Q: The target is a DUF2124 family protein from Methanomassiliicoccales, and the binder is a 63-residue minibinder. How does the starting design sit?
Target sequence: MVKAEGISGLTKLFREALVDVDDASTILFVGSEAVCPPFAQLLAYAVRDHNMRFGFCPRAEWENSRTMRWVAGAGFQISKDPFEPGEADVIVILGGLAIPKFGCPVEDVKALISQIPKHRLVLAVGFMDAFRKAGWDTSLHLDVLIDGYMSAEVL
Starting binder sequence: MSKEELLEILFEIIFEAAMNDEVTVNLGGKKIKAKATDKMVEDVVEFLQKNIVKFLEELDDDD

Predicted starting complex, target first:
């Protein structure tokens, strides 16, 4: 697990984790549609210069995966166009998914990953130690776990 | 307050509310915990979905 300070630390470590991933690769974010979309948009923005293709899979539900598209003035947005999870080179699991109220069982994430034949890298990116608090750091085979903390705040 | 600090606060609100049903508010140097609602989380998420690129582009212009 690697700790990131603030937004800048998080995006720097995310870019570093992808340093050996070819440009124009396909990235699937797996997250909670209730809390994770801005997080996926942040991370997609961090690697916007790599010509990547992005999808978002809500609560590991394969059939509900959607393409993310750059929209002028708004950045990457989750569209209504279907995304094919089988095309993913990189799987990025977002921390909000590990929160029981908003997420899914870890077993659903394991099943999703096992069904993606091309994937070469599994990342977990979260805040506030969400993955370790849920035991997902030991339940999933993660190549990289990035956990952000804010540089918060006693003023 | 910088745009990066504001962005961090908004993400912290989302995750603190989602994980703990609470938010921490600084009033005059005092940290006060308040109960978060699902509506508050929904509203902050929607605001960020629409506006996050504006924050990020200004961070890129930081020179």
């Amino acid at each position: 697990m690697v700790k990131a300070e603030g937004i800048s630390g998080l995006t720097k470590l995310f870019r570093e984790a992808l340093v050996d991933v070819d440009d124009a690769s396909t990235i699937l974010f797996v997250g909670s549609e209730a809390v994770c979309p801005p997080f996926a948009q942040l991370l997609a923005y961090a690697v916007r210069d790599h010509n990547m293709r992005f999808g978002f899979c809500p609560r590991a539900e394969w059939e509900n995966s959607r393409t993310m598209r750059w929209v002028a003035g708004a950045g990457f947005q989750i569209s209504k166009d279907p995304f094919e999870p089988g095309e993913a080179d990189v799987i990025v699991i977002l921390g909000g998914l590990a929160i029981p109220k908003f997420g899914c069982p870890v077993e659903d994430v394991k099943a999703l990953i096992s069904q993606i034949p091309k994937h070469r890298l599994v990342l977990a990116v979260g805040f506030m130690d969400a993955f370790r608090k849920a035991g997902w750091d030991t339940s999933l085979h993660l190549d990289v776990l990035i956990d952000g903390y804010m540089s918060a705040e006693v003023l | 307050m910088s745009k990066e600090e504001l962005l961090e606060i908004l993400f912290e609100i989302i995750f603190e509310a989602a994980m703990n049903d609470e938010v921490t508010v600084n009033l005059g140097g005092k940290k006060i915990k308040a109960k978060a609602t699902d509506k508050m989380v929904e509203d902050v998420v929607e605001f960020l979905q629409k506006n996050i690129v504006k924050f990020l582009e200004e961070l890129d212009d930081d020179d």

A: Two binder helices do most of the work. On helix 1, Glu4 and Glu8 hydrogen-bond around the target's Ile7, Ser8 and Ser151, while Phe11, Phe15 and Met19 lie on greasy residues such as Phe39, Phe127 and Ile99. On helix 2, Leu48, Gln49, Ile52, Val53 and Leu56 cover the target's Pro38, Leu42, Tyr45 and Ala74. Asp60 pairs with the target's Arg48. All structures and outcomes here are computed by a prediction model; nobody has measured binding.

Q: The first step is E12M/A18M/L56M. What do those residues touch, and what happens?

A: Glu12 rests on the target's Met150, Ala18 on Phe102, and Leu56 on Leu42 and Tyr45. Predicted affinity is far lower, so the starting design remains the running best. Met12 loses its contact, Met56 keeps both of its own, and Met18 spreads onto Val35, Gly96 and Ile99. Binder Met19 meanwhile loses the target's Met128 and Ala130, perhaps because the bulkier Met18 crowds it.

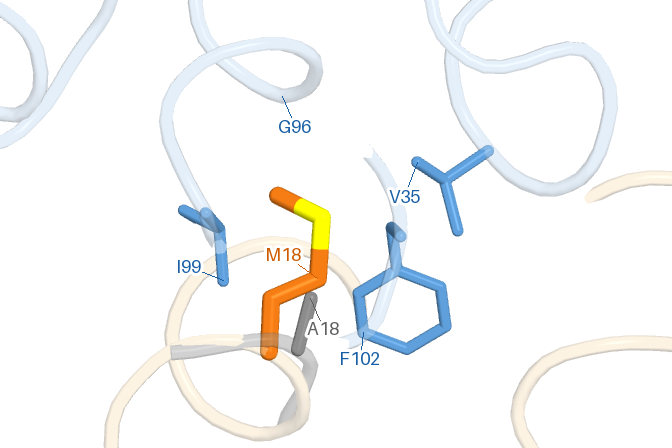
Close-up of A18M near the target's Val35, Gly96, Ile99 and Phe102, with the old side chain gray, the new one orange and the target blue. Each close-up shows one of several predicted models, with close polar atoms joined by dashes; the discussion ignores those that don't recur across predictions.

Q: Next is E8P/N20L/V53S. What is at stake?

A: Glu8 contacts the target's Gly6, Ile7 and Met150 and hydrogen-bonds to Ser151 and the backbone of Ile7. Asn20, in a loop, grazes Met128; Val53, on helix 2, lies against Tyr45, Ala74 and Gly75. The three changes together are expected to reduce affinity sharply, and they are dropped. The model cannot place this binder reliably, so no new contacts can be read. Proline's poor fit within a helix may contribute.

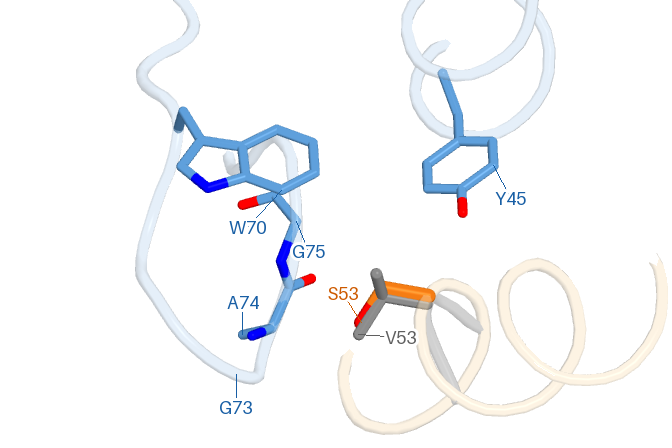
Close-up of V53S with the target's Tyr45, Trp70, Gly73, Ala74 and Gly75.

Q: And E16Q/K35P/D60E?

A: Glu16 touches the target's Met128, Lys35 on strand 2 touches nothing, and Asp60 both hydrogen-bonds to Tyr45 and forms a salt bridge with Arg48. The modelled interface improves, and this becomes the running best. Yet Gln16 and Glu60 keep the old contacts and Pro35 still makes none. Binder Val45 gains the target's Val35, while Asp21 loses its salt bridge with Lys101. The contacts do not explain the gain.

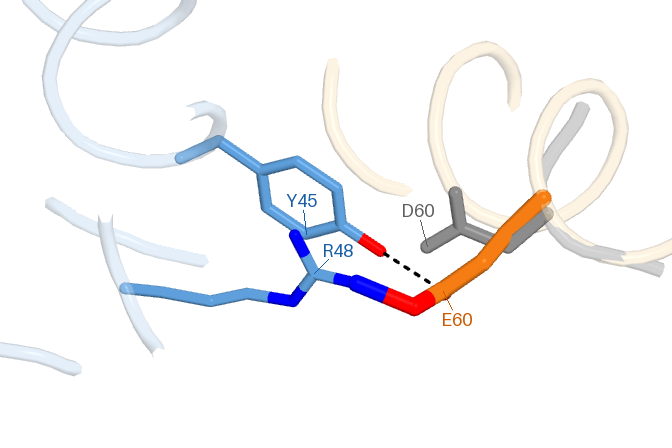
Close-up of D60E with the target's Tyr45 and Arg48.

Q: Now E4R/E5K/L7I, all on helix 1?

A: Glu4 hydrogen-bonds to the target's Ser8, side chain and backbone; Glu5 sits near Glu153, a like charge; Leu7 covers Ile7. Predicted affinity is lower, and the running best stands. Arg4 keeps only the side-chain bond to Ser8, though it also touches Ile7. Lys5 gains a hydrogen bond to the backbone of Ser151, and Ile7 of the binder holds its contact. The lost Glu4 bond may matter, but the step cannot isolate it.

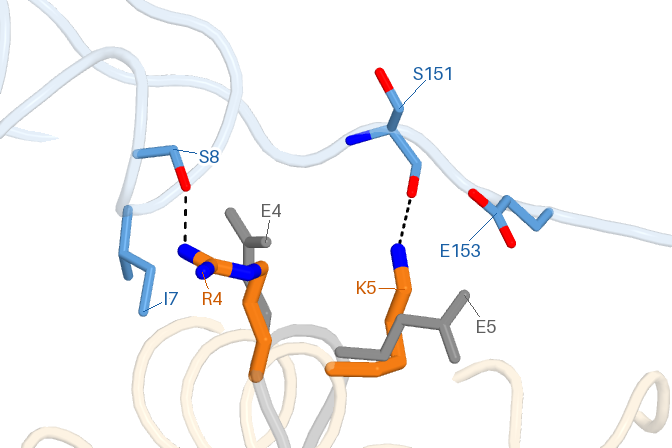
Close-up of E4R and E5K with the target's Ile7, Ser8, Ser151 and Glu153.

Q: What about E8D/E57L/D63N?

A: Glu8 has the same contacts with Gly6, Ile7, Met150 and Ser151 as before; Glu57 only skims the target's Tyr45, and Asp63 touches nothing. The combination is predicted to diminish binding and is not kept. Asp8 retains Met150 and the bond to Ile7's backbone but loses Gly6 and the Ser151 bond, plausibly because its side chain is shorter. Leu57 and Asn63 change little at the interface.

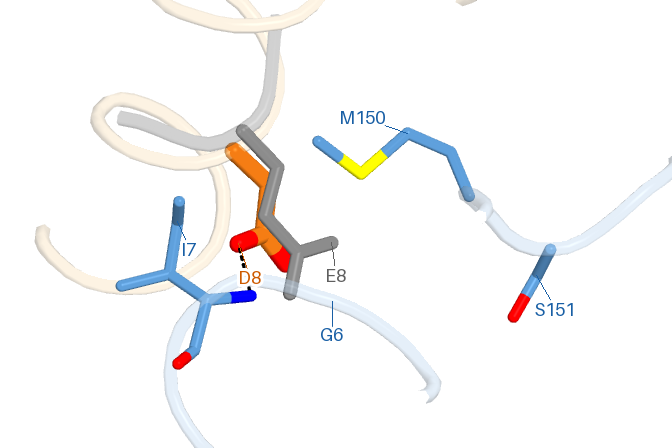
Close-up of E8D with the target's Gly6, Ile7, Met150 and Ser151.

Q: Then E4Y/F11L/I52T. Where do these sit?

A: Glu4 bonds to Ser8 as before. Phe11 fills a greasy patch of the target's Ile7, Pro38, Phe39 and Leu42, and Ile52 on helix 2 meets Gln41 and Leu42. The modelled interface deteriorates badly, leaving the running best unchanged. Tyr4 still bonds to Ser8's backbone, but Leu11 gives up Pro38, Phe39 and Leu42 for Met150, and Thr52 merely brushes Leu42. Smaller or more polar side chains probably fill this patch less well.

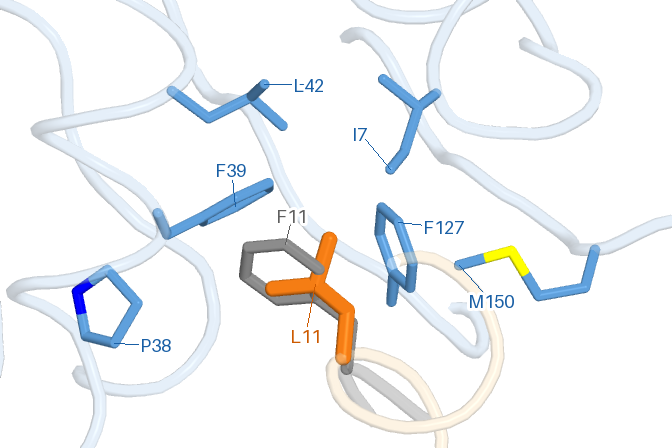
Close-up of F11L with the target's Ile7, Pro38, Phe39, Leu42, Phe127 and Met150.

Q: How does L7Q/E12V/Q16R fare?

A: These line helix 1: Leu7 on the target's Ile7, Glu12 on Met150, Gln16 on Met128. Together they are expected to reduce affinity by a wide margin, so none is carried forward. The predicted placement is too uncertain to show what the new residues touch. Polar Gln7 suits greasy Ile7 poorly, which may be part of it.

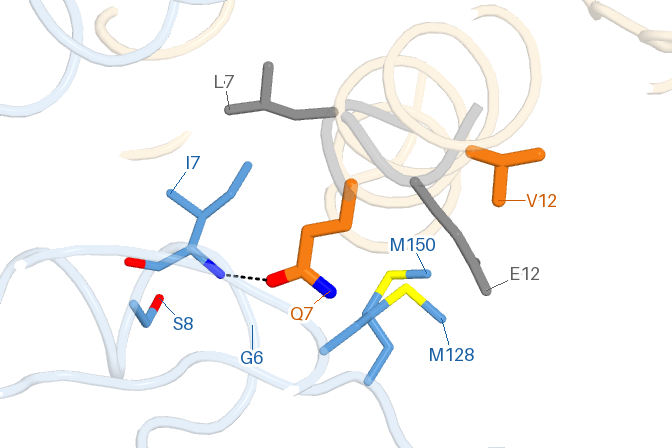
Close-up of L7Q and E12V with the target's Gly6, Ile7, Ser8, Met128 and Met150.

Q: And I9L/L48A/L56D?

A: Ile9 makes no contact, Leu48 covers the target's Pro38, and Leu56 covers Leu42 and Tyr45. Predicted affinity is much lower; the running best holds. Asp56 gains a hydrogen bond to Tyr45 and a salt bridge with Arg48, but loses Leu42, and binder Glu60 loses its bond to Tyr45. Ala48 still touches Pro38. The new charge pair may not repay the lost greasy contact.

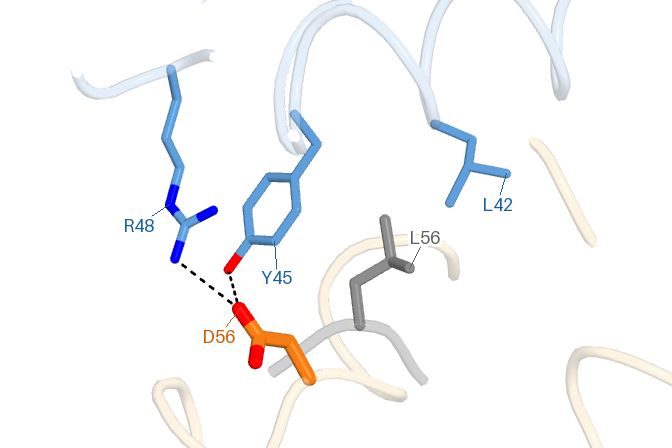
Close-up of L56D with the target's Leu42, Tyr45 and Arg48.

Q: What does E8D/E12P/D38E do?

A: Glu8 grips the Ile7 and Ser151 region, Glu12 touches the target's Met150, and Asp38, on helix 2, pairs with Lys101. Binding is predicted to diminish greatly, and the changes are discarded. Asp8 again loses the Ser151 bond, Pro12 touches Phe127 and Met150, and Glu38 no longer reaches a partner despite keeping its charge. Leu7 also slips off the target's Ile7. Proline may disturb helix 1, though the blame is shared.

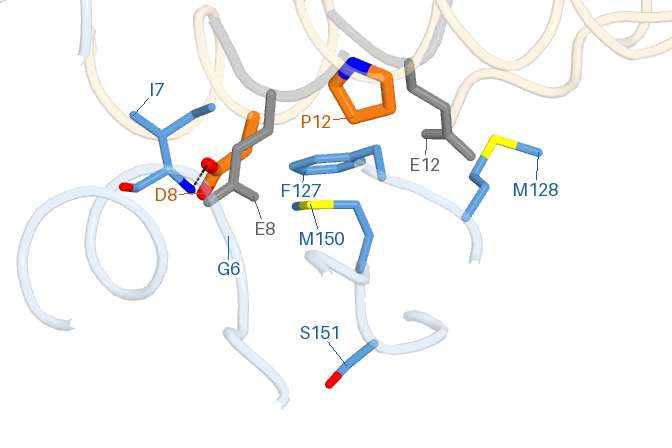
Close-up of E8D and E12P with the target's Gly6, Ile7, Phe127, Met128, Met150 and Ser151.

Q: E8K/F11L/I52A revisits three busy positions. What follows?

A: Glu8 holds Ile7 and Ser151, Phe11 fills the patch from Ile7 to Leu42, and Ile52 meets the target's Gln41 and Leu42. A steep drop in affinity is predicted, and the running best survives. With no trustworthy placement, the new contacts stay unknown. Lys8 reverses a charge while the other two changes remove greasy bulk; any of these could hurt.

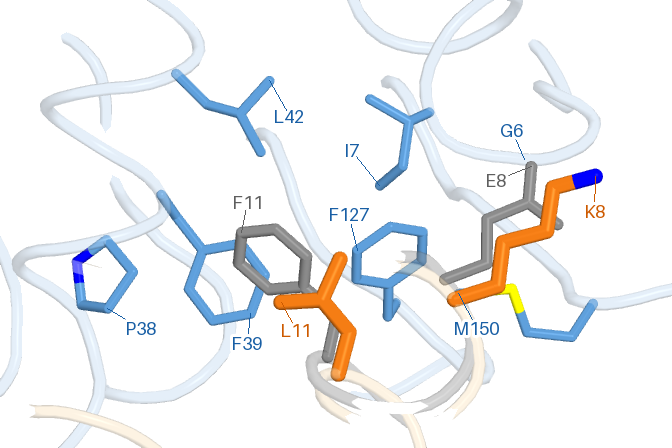
Close-up of E8K and F11L with the target's Gly6, Ile7, Pro38, Phe39, Leu42, Phe127 and Met150.

Q: And E8Y/A18K/E57M?

A: The old Glu8 offers both hydrogen bonds and packing, Ala18 touches the target's Phe102, and Glu57 skims Tyr45. The modelled interface becomes far poorer, so the step is rejected. Tyr8 finds Ile7, Phe127, Tyr149 and Met150 but makes neither of Glu8's hydrogen bonds. Lys18 and Met57 keep the earlier contacts. Elsewhere, binder Phe15 loses Phe39 and Met19 loses Ala130. Extra aromatic contact seems not to replace the acid's polar role.

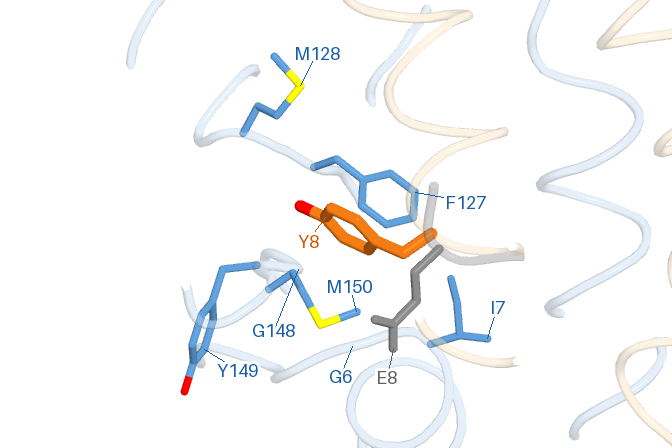
Close-up of E8Y with the target's Gly6, Ile7, Phe127, Met128, Gly148, Tyr149 and Met150.

Q: Next, E5Q/I9S/I52V?

A: Glu5 faces the like charge of the target's Glu153, Ile9 touches nothing, and Ile52 covers Gln41 and Leu42. Predicted affinity falls a long way, and the running best is unaltered. Gln5 removes the clash of charges but gains no contact; Ser9 grazes Met150; Val52 keeps Leu42 and loses Gln41. These modest shifts do not account for so large a drop.

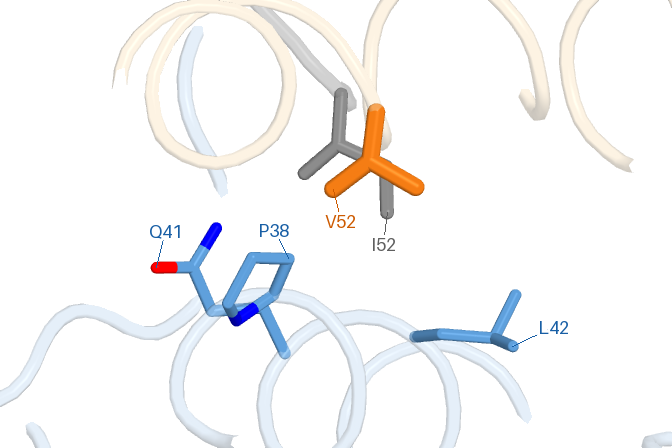
Close-up of I52V with the target's Pro38, Gln41 and Leu42.

Q: What of E4I/I14M/L48F?

A: Glu4 bonds to the target's Ser8, Ile14 lightly meets Val35, and Leu48 covers Pro38. This is expected to reduce affinity strongly, and it goes no further. Ile4 loses Ser8 altogether, as a side chain that cannot hydrogen-bond might. Met14 lightly touches Val35 and Pro38, and Phe48 stays on Pro38. Binder Phe11 also loses Phe39.

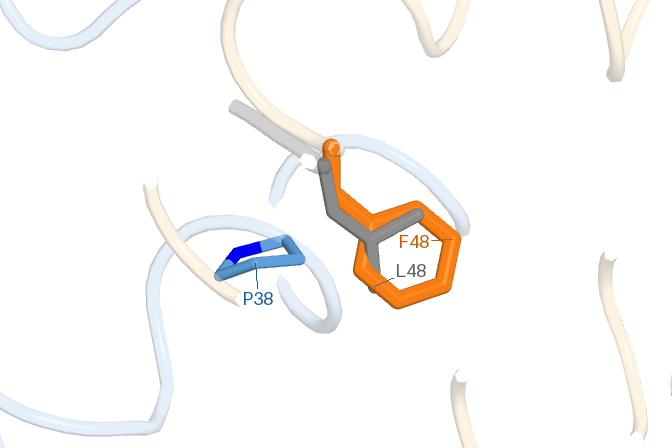
Close-up of L48F with the target's Pro38.

Q: E4D/E8I/V45F changes both acids at once. The result?

A: Glu4 and Glu8 supply the hydrogen bonds to the target's Ser8, Ile7 and Ser151, and Val45 on helix 2 nestles against Val35 and Pro38. Binding is predicted to diminish severely; the running best stays. The model settles on no dependable arrangement. Ile8 cannot supply the acid's hydrogen bonds, a likely but unproven cause.

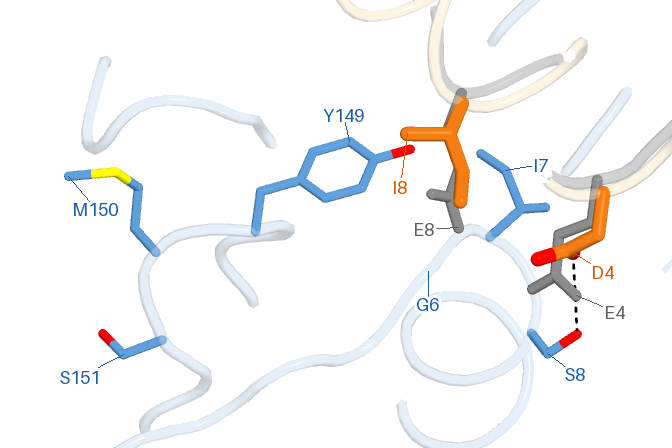
Close-up of E8I and E4D with the target's Gly6, Ile7, Ser8, Tyr149, Met150 and Ser151.

Q: And F11D/E12K/Q49K?

A: Phe11 lies in the greasy patch, Glu12 on the target's Met150, and Gln49 on Pro37 and Pro38, with its backbone hydrogen-bonded to Gln41 and Gln77. Predicted affinity is drastically lower, and nothing is retained. Again the pose is too doubtful to read contacts. Asp11 would put a charge among greasy residues, which probably costs something.

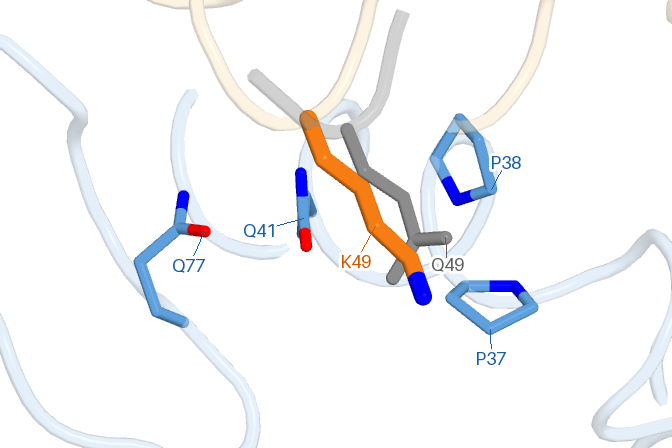
Close-up of Q49K with the target's Pro37, Pro38, Gln41 and Gln77.

Q: How about E4T/F15Y/L48F?

A: Glu4 bonds to Ser8, Phe15 covers the target's Val35, Phe39 and Phe127, and Leu48 covers Pro38. The modelled interface worsens markedly, so the running best stays put. Tyr15 actually gains hydrogen bonds to the backbones of Gly96 and Phe127, and Phe48 keeps Pro38, but Thr4 loses Ser8. Losing Glu4's bonds may outweigh those gains.

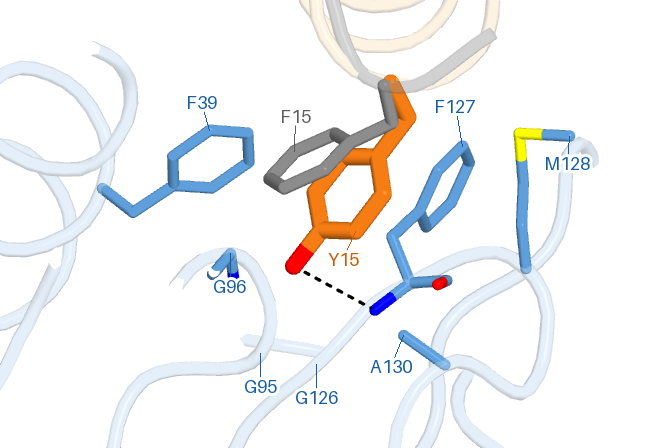
Close-up of F15Y with the target's Phe39, Gly95, Gly96, Gly126, Phe127, Met128 and Ala130.

Q: Now E5K/E57F/E60L?

A: Glu5 sits near the target's Glu153, Glu57 skims Tyr45, and Glu60 bonds to Tyr45 and pairs with Arg48. Together the changes are predicted to boost binding, giving a new running best. Lys5 hydrogen-bonds to Ser151, side chain and backbone; Phe57 still only skims Tyr45; Leu60 trades its polar contacts for packing against Tyr45. Replacing a like charge with an opposite one near Glu153 may help, though the share of each change is unknown.

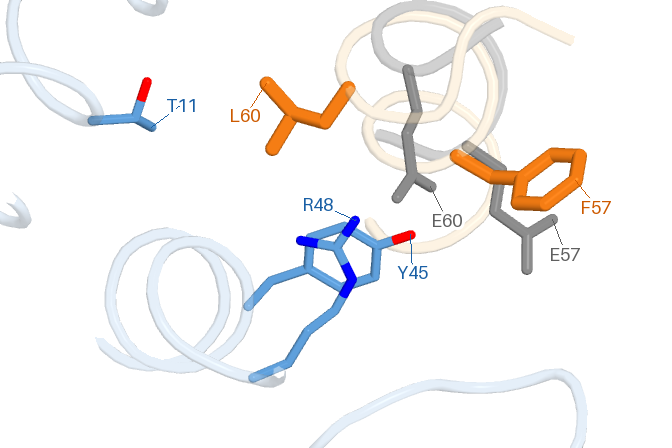
Close-up of E60L and E57F with the target's Thr11, Tyr45 and Arg48.

Q: From there, E8D/I14L/V45S?

A: Glu8 now hydrogen-bonds to Ser151, side chain and backbone, and touches Gly6, Ile7 and Met150. Ile14 grazes the target's Val35; Val45 covers Val35 and Pro38. Predicted affinity is lower, and the running best is kept. Asp8 swaps the Ser151 bonds for one to Ile7's backbone, while Lys5 loses its bond to Ser151's backbone. Leu14 meets Val35 more firmly, and Ser45 bonds to Ala34's backbone but leaves Val35. The shorter acid may again be at fault.

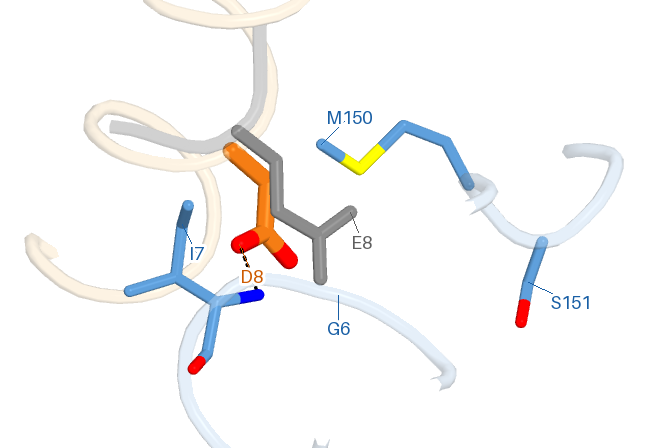
Close-up of E8D with the target's Gly6, Ile7, Met150 and Ser151.

Q: And E8D/I14L/E42H?

A: Glu8 and Ile14 start with those same contacts, and Glu42 touches nothing. Affinity is expected to be reduced, so the running best does not change. Asp8 again loses Ser151, Leu14 again gains Val35, and His42 remains idle. Binder Glu4 and Lys5 each lose a backbone bond, to Ser8 and Ser151. A shorter Asp8 fits this pattern too, but Leu14 is present both times.

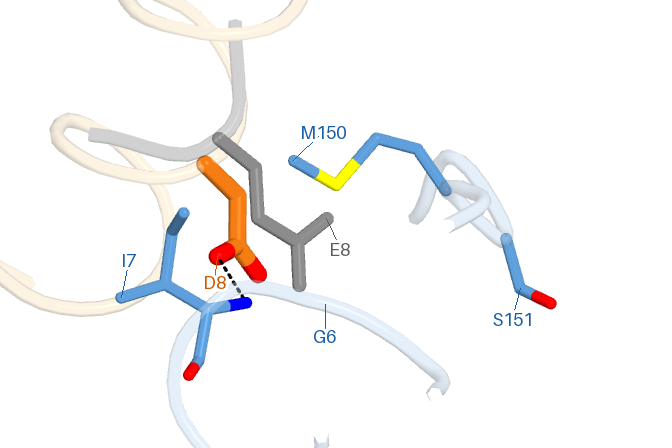
Close-up of E8D with the target's Gly6, Ile7, Met150 and Ser151.

Q: Which design is the overall best?

A: It is the one carrying E5K/E16Q/K35P/E57F/D60L relative to the start. Its predicted affinity is far higher than the starting design's, and its modelled pose is confident. With Leu60 on the target's Tyr45, neighbouring Asp61 now makes the salt bridge with Arg48.
Final binder sequence: MSKEKLLEILFEIIFQAAMNDEVTVNLGGKKIKAPATDKMVEDVVEFLQKNIVKFLFELLDDD

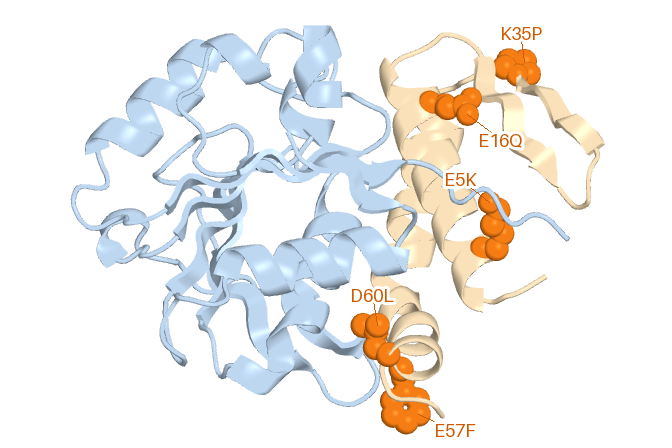
The whole final complex, target pale blue and binder pale orange, with side chains that differ from the start as orange spheres.

Q: What, then, does this target want from a binder?

A: The predictions favor glutamates at positions 4 and 8 of the binder, hydrogen-bonding around the target's Ser8, Ile7 and Ser151. Every replacement tried at either falls short, even aspartate, though always alongside other changes. Lysine at 5 suits the stretch near Ser151 and Glu153, but it appears in both a losing and a winning combination.

Next comes greasy bulk: phenylalanine at 11 for the patch around Pro38, Phe39 and Leu42, and isoleucine at 52 beside it. Smaller or polar substitutes there all sit in losing steps. Leucines at 48 and 56 and valines at 45 and 53 look worth keeping for the same surface, with leucine at 60 against Tyr45. Asp38 is best left to pair with Lys101.

What to avoid, with less certainty, is proline within helix 1, charge in the greasy patch, and trading greasy contact for a salt bridge at 56. No change was tested alone, so these are leanings rather than proofs.